The starting design was an antibody Fv, modelled against an integrase DNA-binding domain-containing protein from Alphaproteobacteria.

Target: MTKSDTSAGFRAWWDLLSDETKAGIDRRVAWMAFVAGSRHRMYPPKNTYRFRAGRWIVTVTADTVEDARVKAVEKLDQRAEKLGATPPPSGWPLTKIAGSA

Starting design: VH: EVQLQESGPSLVKPSQTLSLTCSVTGDSLGIYYSSWIRKFPGNKLEYMGYISLSGRAYYHPSLKSRISITRDTSKNQHYLQLSSVTTEDTATYYCANLALGYWGEGTLVTVSA VL: DIVLTQSPATLSVTPGDSVSLSCRASQSVGKYLHWYQQKSHESPRLLIKYASQSLSGIPSRFSGSGSGTDFTLSINSVETEDFGMYFCQQGNSSFSTFGGGTKLEIK

The predicted pose of the binder on its target:
């Protein structure tokens, strides 16, 4: 997320507060707290992972590589089934592509 | 790591339905890609079928008319039902995660009148 | 079904010998060929995945090679704990199939 996205998010949140609430809050302190919380959300907990399985490449987002492998298998199963093929009973030969999170 | 454990009756009468449960613990992929394999007297292994991550079951054609594989992901279990059994179905039944290479201990099921 | 033919059916060796076990597929399975060991009264143990992929916890004396239809499991310097059954398994088709096995026994 960019700095402008954070500013837009803070403004939307700030504008939802009542005037009475705003009067009781230092806007600079609220901004700093929002940025701290938004840094957690702005730096998304999900990473982008790419996997190779034979000729196929899949890209998924997940919090961990373990979750990413599950999502990759799900996409590969669905792709195979849409083509009328059976997903391999011994699993997909996943290799994480270097440079992916 | 993944641990798998088969459970169910060890003796089934001919014409009845054999029902087995596989309980899975460990790795998040451990409850998916569960397969059933049986070993006959004489060490012959037969792949029976599996259930994919999408929840679709796939069966060996020789068993397709009498086999059902289902799962309950909330219980970390998957199930084998084999109907109309005969003495030829006497075997050690394994559940396995073939993607990870983990097998249960196996359970001997004897089909006898 | 893809038929996996293992040879020899029985292999008698002295500890310290190096051996090769063969698995031949009736049609190409690419690299989707896996090797298992099963000792008496135990469950199968995965030794090699995808023809040649080493696995954590498996002694380095086990290695695999091949692709397509012809595959080999090699055991360099057999130890007494290695005696038992060895199976190849394929998963490139709609269903998995297993070879008939090779029994590795003490001479």
């Amino acid at each position: 997320m960019t700095k402008s996205d954070t500013s837009a998010g803070f403004r939307a949140w700030w504008d939802l507060l009542s005037d009475e609430t705003k009067a009781g809050i230092d806007r600079r302190v609220a901004w700093m707290a929002f940025v701290a919380g938004s840094r957690h959300r702005m730096y998304p907990p999900k990473n982008t992972y790419r996997f190779r399985a034979g000729r196929w490449i899949v890209t998924v987002t997940a919090d961990t590589v373990e979750d990413a492998r599950v999502k990759a298998v799900e996409k590969l199963d669905q792709r195979a089934e849409k083509l009328g093929a059976t997903p391999p009973p011994s699993g997909w030969p996943l290799t994480k592509i270097a440079g992916s999170a | 790591e993944v641990q798998l454990q088969e459970s169910g009756p060890s003796l089934v009468k001919p014409s009845q339905t054999l029902s087995l449960t596989c309980s899975v613990t460990g790795d998040s992929l451990g409850i998916y890609y569960s397969s059933w394999i049986r070993k006959f007297p004489g060490n012959k292994l037969e792949y029976m079928g599996y259930i994919s991550l999408s929840g679709r079951a796939y069966y060996h054609p020789s068993l397709k008319s009498r086999i059902s594989i289902t799962r309950d992901t909330s219980k970390n279990q998957h199930y084998l039902q084999l109907s109309s059994v005969t003495t030829e179905d006497t075997a050690t039944y394994y559940c396995a995660n073939l993607a990870l290479g983990y097998w249960g201990e196996g359970t001997l099921v004897t089909v006898s009148a | 079904d893809i038929v996996l033919t293992q040879s020899p059916a029985t292999l008698s060796v002295t500890p310290g010998d190096s051996v090769s076990l063969s698995c031949r597929a009736s049609q190409s399975v690419g690299k989707y060929l896996h090797w298992y060991q099963q000792k008496s009264h135990e469950s199968p143990r995965l030794l090699i995945k995808y023809a040649s992929q080493s696995l954590s916890g498996i002694p380095s004396r086990f290695s695999g090679s091949g692709s397509g239809t012809d595959f080999t499991l090699s055991i360099n310097s057999v130890e007494t704990e290695d005696f038992g059954m060895y199976f190849c398994q394929q998963g490139n088709s709609s269903f998995s199939t297993f070879g008939g096995g090779t029994k590795l026994e003490i001479k």

Every structure and binding outcome here was computed, and none was measured. Residues are numbered sequentially along each chain, without antibody insertion codes.

The Fv sat across a target helix and the loop that follows it. On the helix, heavy Leu53 lay against Val70, Val73 and Glu74, while heavy Ser52, Ser54 and Tyr58 hydrogen-bonded to Glu81. The proline-rich loop, from Thr86 to Pro93, met both chains. Heavy Tyr47 and Tyr50 flanked target Pro89, heavy Tyr33 touched target Gly91, light Gln89 hydrogen-bonded to target Ser90, and light Tyr32 and Tyr50 rested on target Pro93. Each variant was compared with its parent, the best design up to that point.

Taken alone, heavy Y58L was predicted to bind less tightly than the parent. In CDR-H2, Tyr58 had hydrogen-bonded to target Glu81 while lying against Thr86 and Pro87. The variant could not be placed reliably, perhaps because leucine offers neither a hydroxyl nor a flat ring to set against proline.

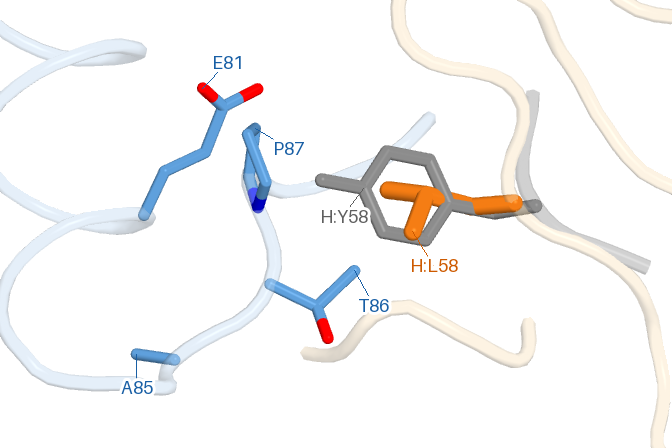
Heavy Y58L beside target Glu81, Ala85, Thr86 and Pro87, with the old side chain gray, the new one orange and the target residues blue. These views use one predicted model apiece and draw its polar contacts as dashes; the text goes by what most predictions agree on, which may be fewer bonds.

Heavy A99H seemed inconsequential for predicted binding. Ala99, in CDR-H3, had only grazed the target loop, and histidine reached far enough to rest on target Gly91. The added contact brought no evident benefit, so the parent stayed.

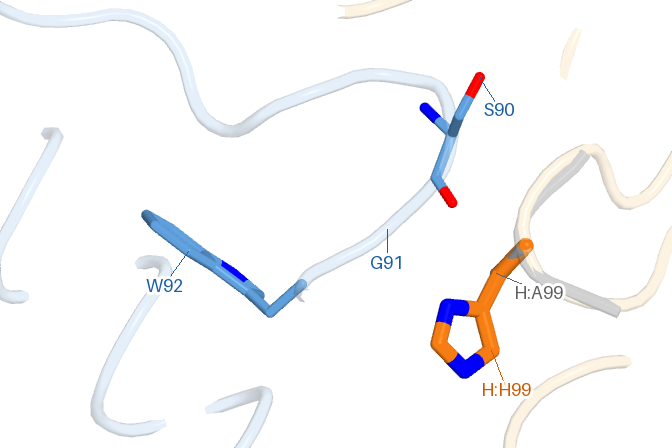
Heavy A99H near target Ser90, Gly91 and Trp92.

Binding-wise, heavy Y33F/S52N with light S96D was predicted to be impaired. No dependable pose emerged. The mutations removed the hydroxyl of Tyr33, replaced the serine that bonded to target Glu81, and introduced a negative charge near the nonpolar target Pro89. Any of these could have contributed.

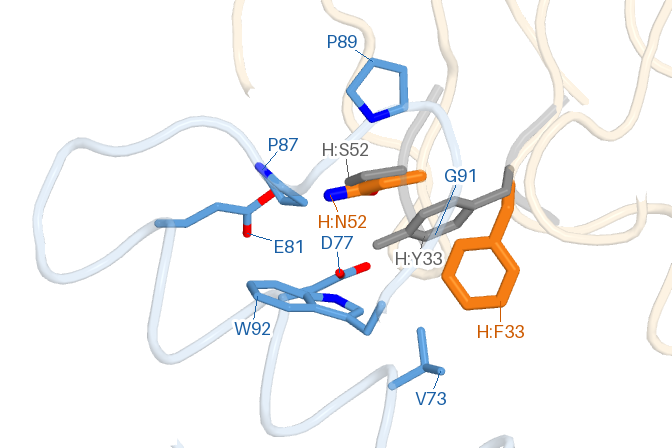
Heavy Y33F/S52N, laid onto the parent's pose, with target Val73, Asp77, Glu81, Pro87, Pro89, Gly91 and Trp92.

With heavy I31R/R56K and light S96A, recognition of the target was expected to improve. The mutated residues themselves showed little change: position 31 still had no steady partner, Lys56 lay against target Glu81 as arginine had, and Ala96 only brushed target Pro89. The gains came elsewhere. Heavy Tyr32 reached target Val70, and light Gly91 and Asn92 formed hydrogen bonds to the backbone of target Ser90 and Gly91, respectively. No single mutation could be credited, and all three passed into the new parent.

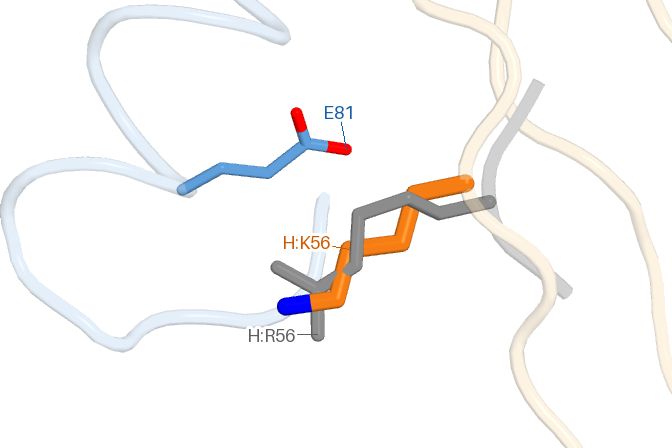
Heavy R56K next to target Glu81.

Checked in silico, heavy Y50A with light G91R/A96P looked like a major downgrade. The model found no convincing pose. Heavy Tyr50 had covered target Thr86 and Pro89 and hydrogen-bonded to the backbone of Pro87, a role alanine is too small to fill. Arginine and proline may also have crowded or reshaped CDR-L3 where it met the target loop.

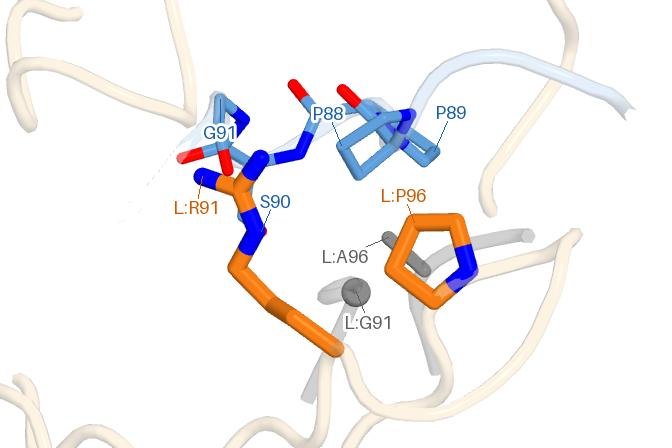
Light G91R/A96P, laid onto the parent's pose, with target Pro88, Pro89, Ser90 and Gly91.

In terms of predicted binding, heavy S35L/Y58M with light G91N was far inferior to the parent. Its placement was also uncertain. It gave up the ring and hydroxyl of Tyr58, added bulk at heavy position 35 near target Pro89, and put a side chain on the glycine that bonded to target Ser90. These effects could not be separated.

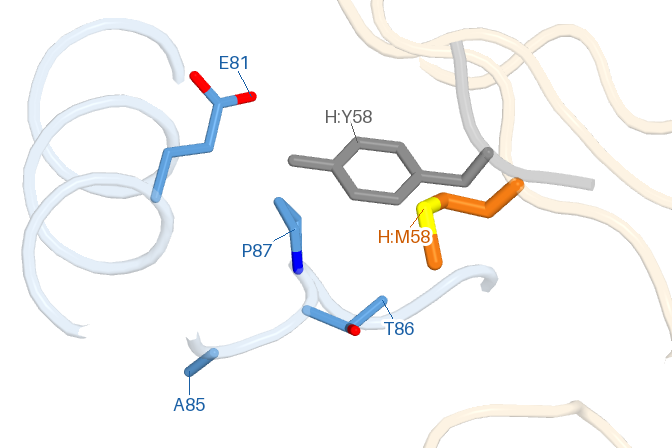
Heavy Y58M beside target Glu81, Ala85, Thr86 and Pro87.

On its own, heavy L29I was predicted to bind much more tightly than the parent. Leu29, in CDR-H1, had touched target Val70, yet isoleucine kept no steady target contact. Instead, heavy Arg31 formed a salt bridge with target Asp67, and heavy Tyr33 settled against target Asp77 and Pro87. Losses included heavy Tyr32's contact with Val70, heavy Tyr50's with Thr86 and heavy Ser52's hydrogen bond to Glu81. Isoleucine branches closer to the backbone than leucine, and it may have repositioned CDR-H1 so that its neighbours fitted better. This variant became the parent.

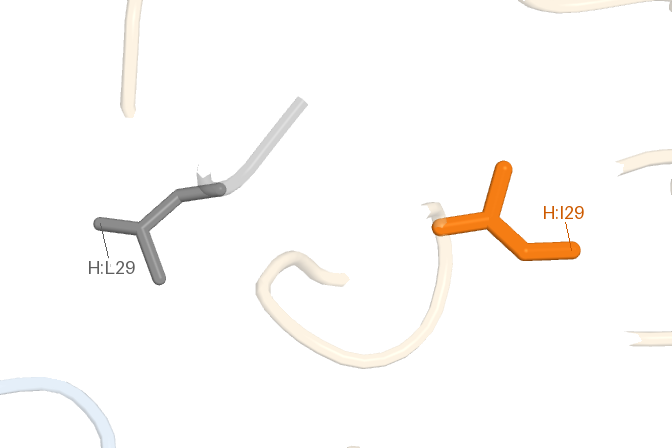
Heavy L29I, with the earlier binder laid onto the new pose and no target residue close enough to draw.

Placed in this parent, heavy L53H appeared highly unfavorable to modelled binding. Histidine kept leucine's contacts with target Val73 and Glu74 and its backbone hydrogen bond to Asp77. However, the salt bridge from heavy Arg31 disappeared, as did heavy Tyr33's contact with target Pro87, and regained hydrogen bonds to Glu81 did not compensate. A rigid ring probably fitted this valine-rich patch less well and shifted the binder along the helix.

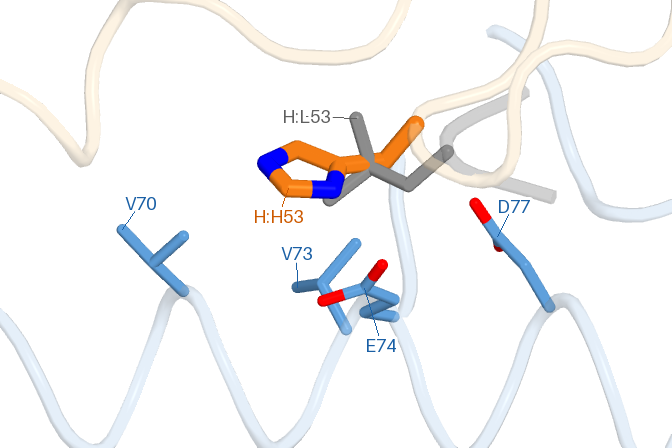
Heavy L53H against target Val70, Val73, Glu74 and Asp77.

For light G91S, the computed binding was impaired. The glycine had made a backbone-to-backbone hydrogen bond with target Ser90, whereas serine merely rested against it. Neighbouring light Asn92 also lost its hydrogen bonds to the target loop. Even a small side chain seemed to prevent the close approach of the two backbones.

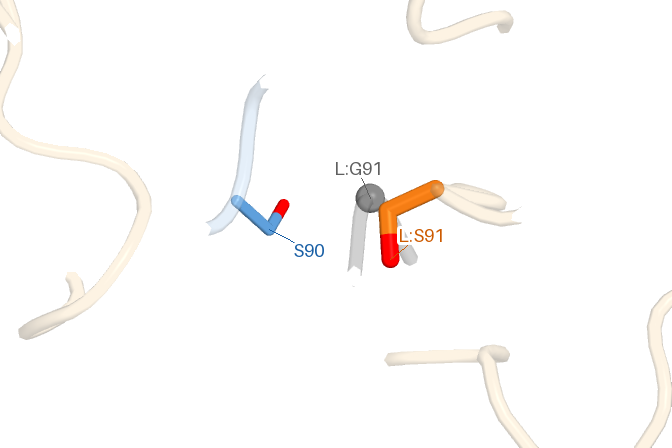
Light G91S next to target Ser90.

With light A96M, recognition was expected to continue essentially unaltered. Alanine by now sat against target Pro89, and methionine extended that contact to Ser90. Meanwhile, light Gly91 and Asn92 lost their hydrogen bonds to the Ser90 backbone. The extra packing may have been offset by that loss, and alanine was retained.

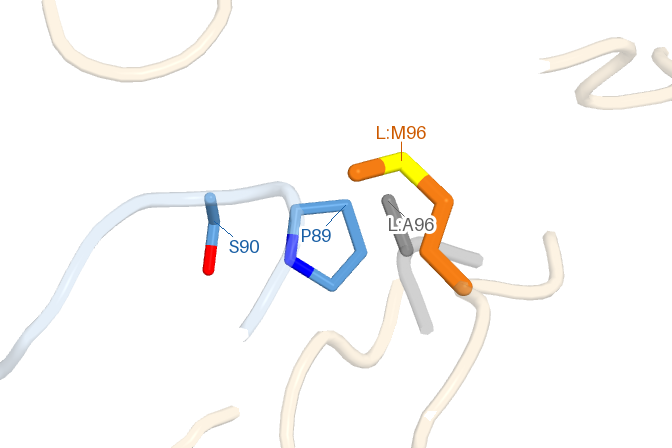
Light A96M beside target Pro89 and Ser90.

In silico, heavy L53P/Y58K with light F95N looked like a severe downgrade. No trustworthy pose was obtained. Proline lacks a backbone NH and could have disrupted the bond from position 53 to target Asp77, while lysine removed the ring lying on target Thr86 and Pro87. Light Phe95 had only skimmed target Pro89, and its share in the result was unknown.

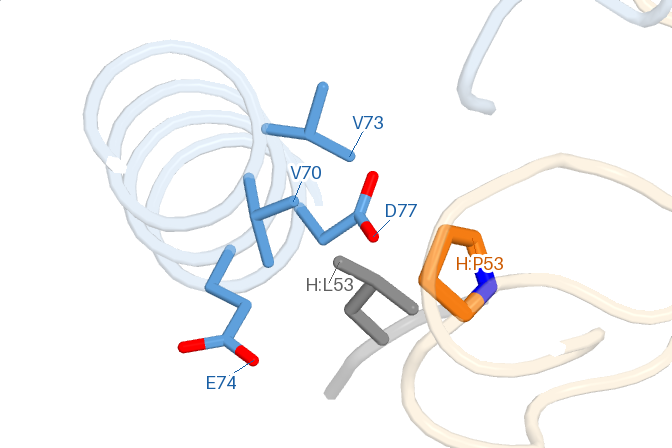
Heavy L53P with target Val70, Val73, Glu74 and Asp77.

As for binding the target, heavy Y50P was predicted to be far inferior to the parent. Tyr50 had hydrogen-bonded to the backbone of target Pro87 and lain against Pro89, and without it the Fv had no reliable placement. Proline could supply neither the reach nor the hydroxyl, and may also have distorted the strand leading into CDR-H2.

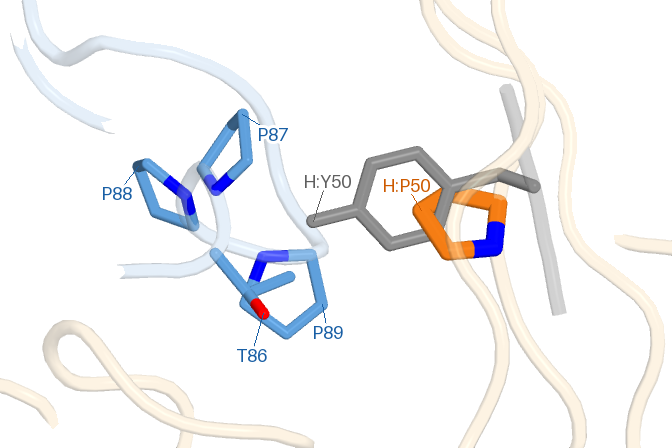
Heavy Y50P near target Thr86, Pro87, Pro88 and Pro89.

By itself, heavy S52I was predicted to bind more tightly than the parent. Serine, no longer bonded to target Glu81, had simply touched Asp77. Isoleucine kept that contact and also reached Pro87, plausibly filling space between the target's helix and loop. Heavy Tyr58 regained its hydrogen bond to Glu81, heavy Leu98 met Pro89 and light Tyr50 met Pro93, although heavy Leu53 lost its backbone bond to Asp77 and heavy Ser54 lost contacts with the helix. The mutation was carried into the next parent.

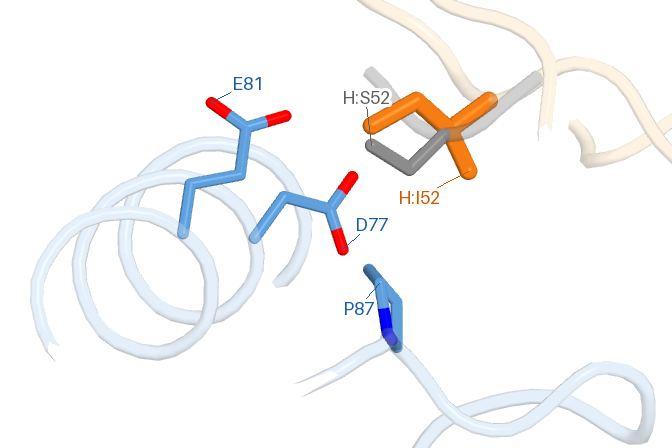
Heavy S52I among target Asp77, Glu81 and Pro87.

Heavy L53W seemed strongly unfavorable to predicted binding. Tryptophan touched target Val73 but no longer Glu74. Heavy Arg31 lost both its salt bridge to Asp67 and its contact with Val70, and heavy Tyr33 came away from Val73. As with histidine, a ring here appeared to pull CDR-H1 out of its fit against the helix.

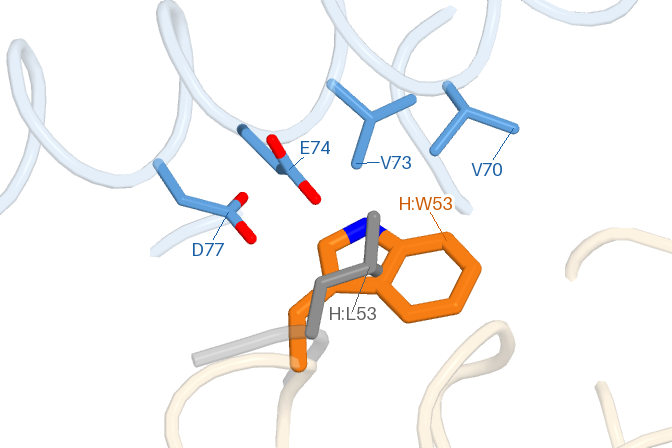
Heavy L53W against target Val70, Val73, Glu74 and Asp77.

Binding-wise, heavy I52D with light G91L/N92A was predicted to be badly impaired. The complex could not be modelled with confidence. Aspartate would have set a negative charge beside target Asp77, and leucine added bulk where even serine had been unfavorable. Light Asn92 had been only marginally in contact in this parent. Charge repulsion and crowding were both plausible, but neither was isolated.

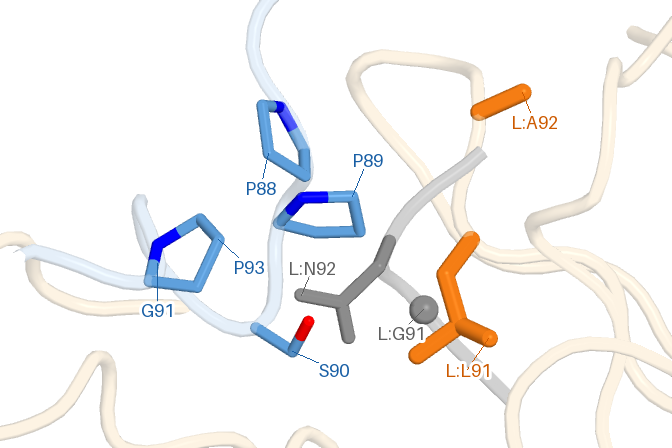
Light G91L/N92A near target Pro88, Pro89, Ser90, Gly91 and Pro93.

With heavy Y33L, recognition was expected to deteriorate. Tyr33 now spanned the target's helix and loop, touching Val73, Asp77, Pro87, Pro89 and Gly91 and hydrogen-bonding to Asp77 and Trp92. Leucine only grazed the loop and appeared too short to bridge the site. The Arg31 salt bridge was lost too, and heavy Leu98 and light Ala96 slipped off target Pro89.

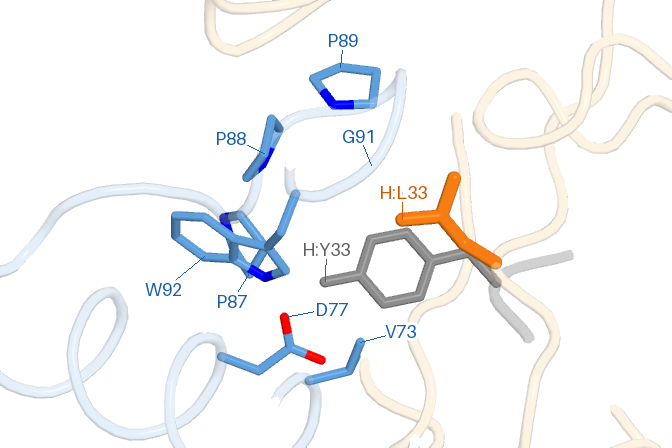
Heavy Y33L with target Val73, Asp77, Pro87, Pro88, Pro89, Gly91 and Trp92.

Checked computationally, heavy Y33F looked like a downgrade. Phenylalanine preserved most of the ring's packing but could not hydrogen-bond to target Asp77 or Trp92, and heavy Leu98 and light Ala96 again left Pro89. The ring alone was apparently insufficient, which suggested that the hydroxyl helped hold this arrangement together.

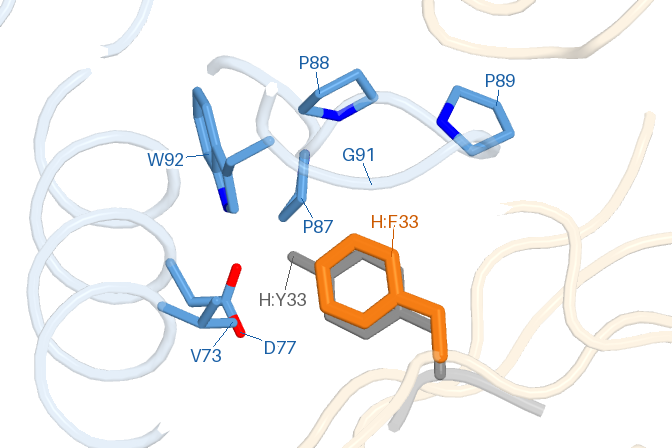
Heavy Y33F with target Val73, Asp77, Pro87, Pro88, Pro89, Gly91 and Trp92.

The best design overall carried heavy L29I/I31R/S52I/R56K and light S96A. It had a confidently modelled interface and was predicted to bind far better than the starting Fv.

Final design: VH: EVQLQESGPSLVKPSQTLSLTCSVTGDSIGRYYSSWIRKFPGNKLEYMGYIILSGKAYYHPSLKSRISITRDTSKNQHYLQLSSVTTEDTATYYCANLALGYWGEGTLVTVSA VL: DIVLTQSPATLSVTPGDSVSLSCRASQSVGKYLHWYQQKSHESPRLLIKYASQSLSGIPSRFSGSGSGTDFTLSINSVETEDFGMYFCQQGNSSFATFGGGTKLEIK

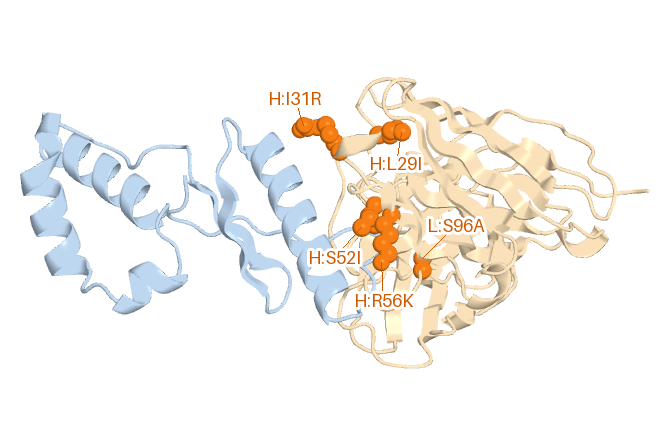
The final complex, with the target pale blue, the binder pale orange and the side chains that differ from the start shown as orange spheres.

Against this target, the predictions favored a binder that held the helix and the proline-rich loop together. Tyrosines carried much of the interface, each offering a ring and a hydrogen bond: heavy Tyr33 to target Asp77 and Trp92, heavy Tyr50 to the Pro87 backbone, and heavy Tyr58 to Glu81. Aliphatic side chains suited heavy positions 52 and 53, with isoleucine reaching target Pro87 and leucine lying on Val73 and Glu74. Isoleucine at heavy position 29 seemed to help indirectly, allowing heavy Arg31 to pair with target Asp67. In the light chain, glycine was preferred at position 91, beside target Ser90, while position 96 accepted either alanine or methionine against target Pro89.

The predictions argued against replacing those tyrosines, putting a ring at heavy position 53 or adding a side chain at light position 91. Acidic residues near target Asp77 or Pro89 were also suspect, though tried only in combination. Added contact was not enough by itself, and a mutation was best judged by what happened to the rest of the interface as well.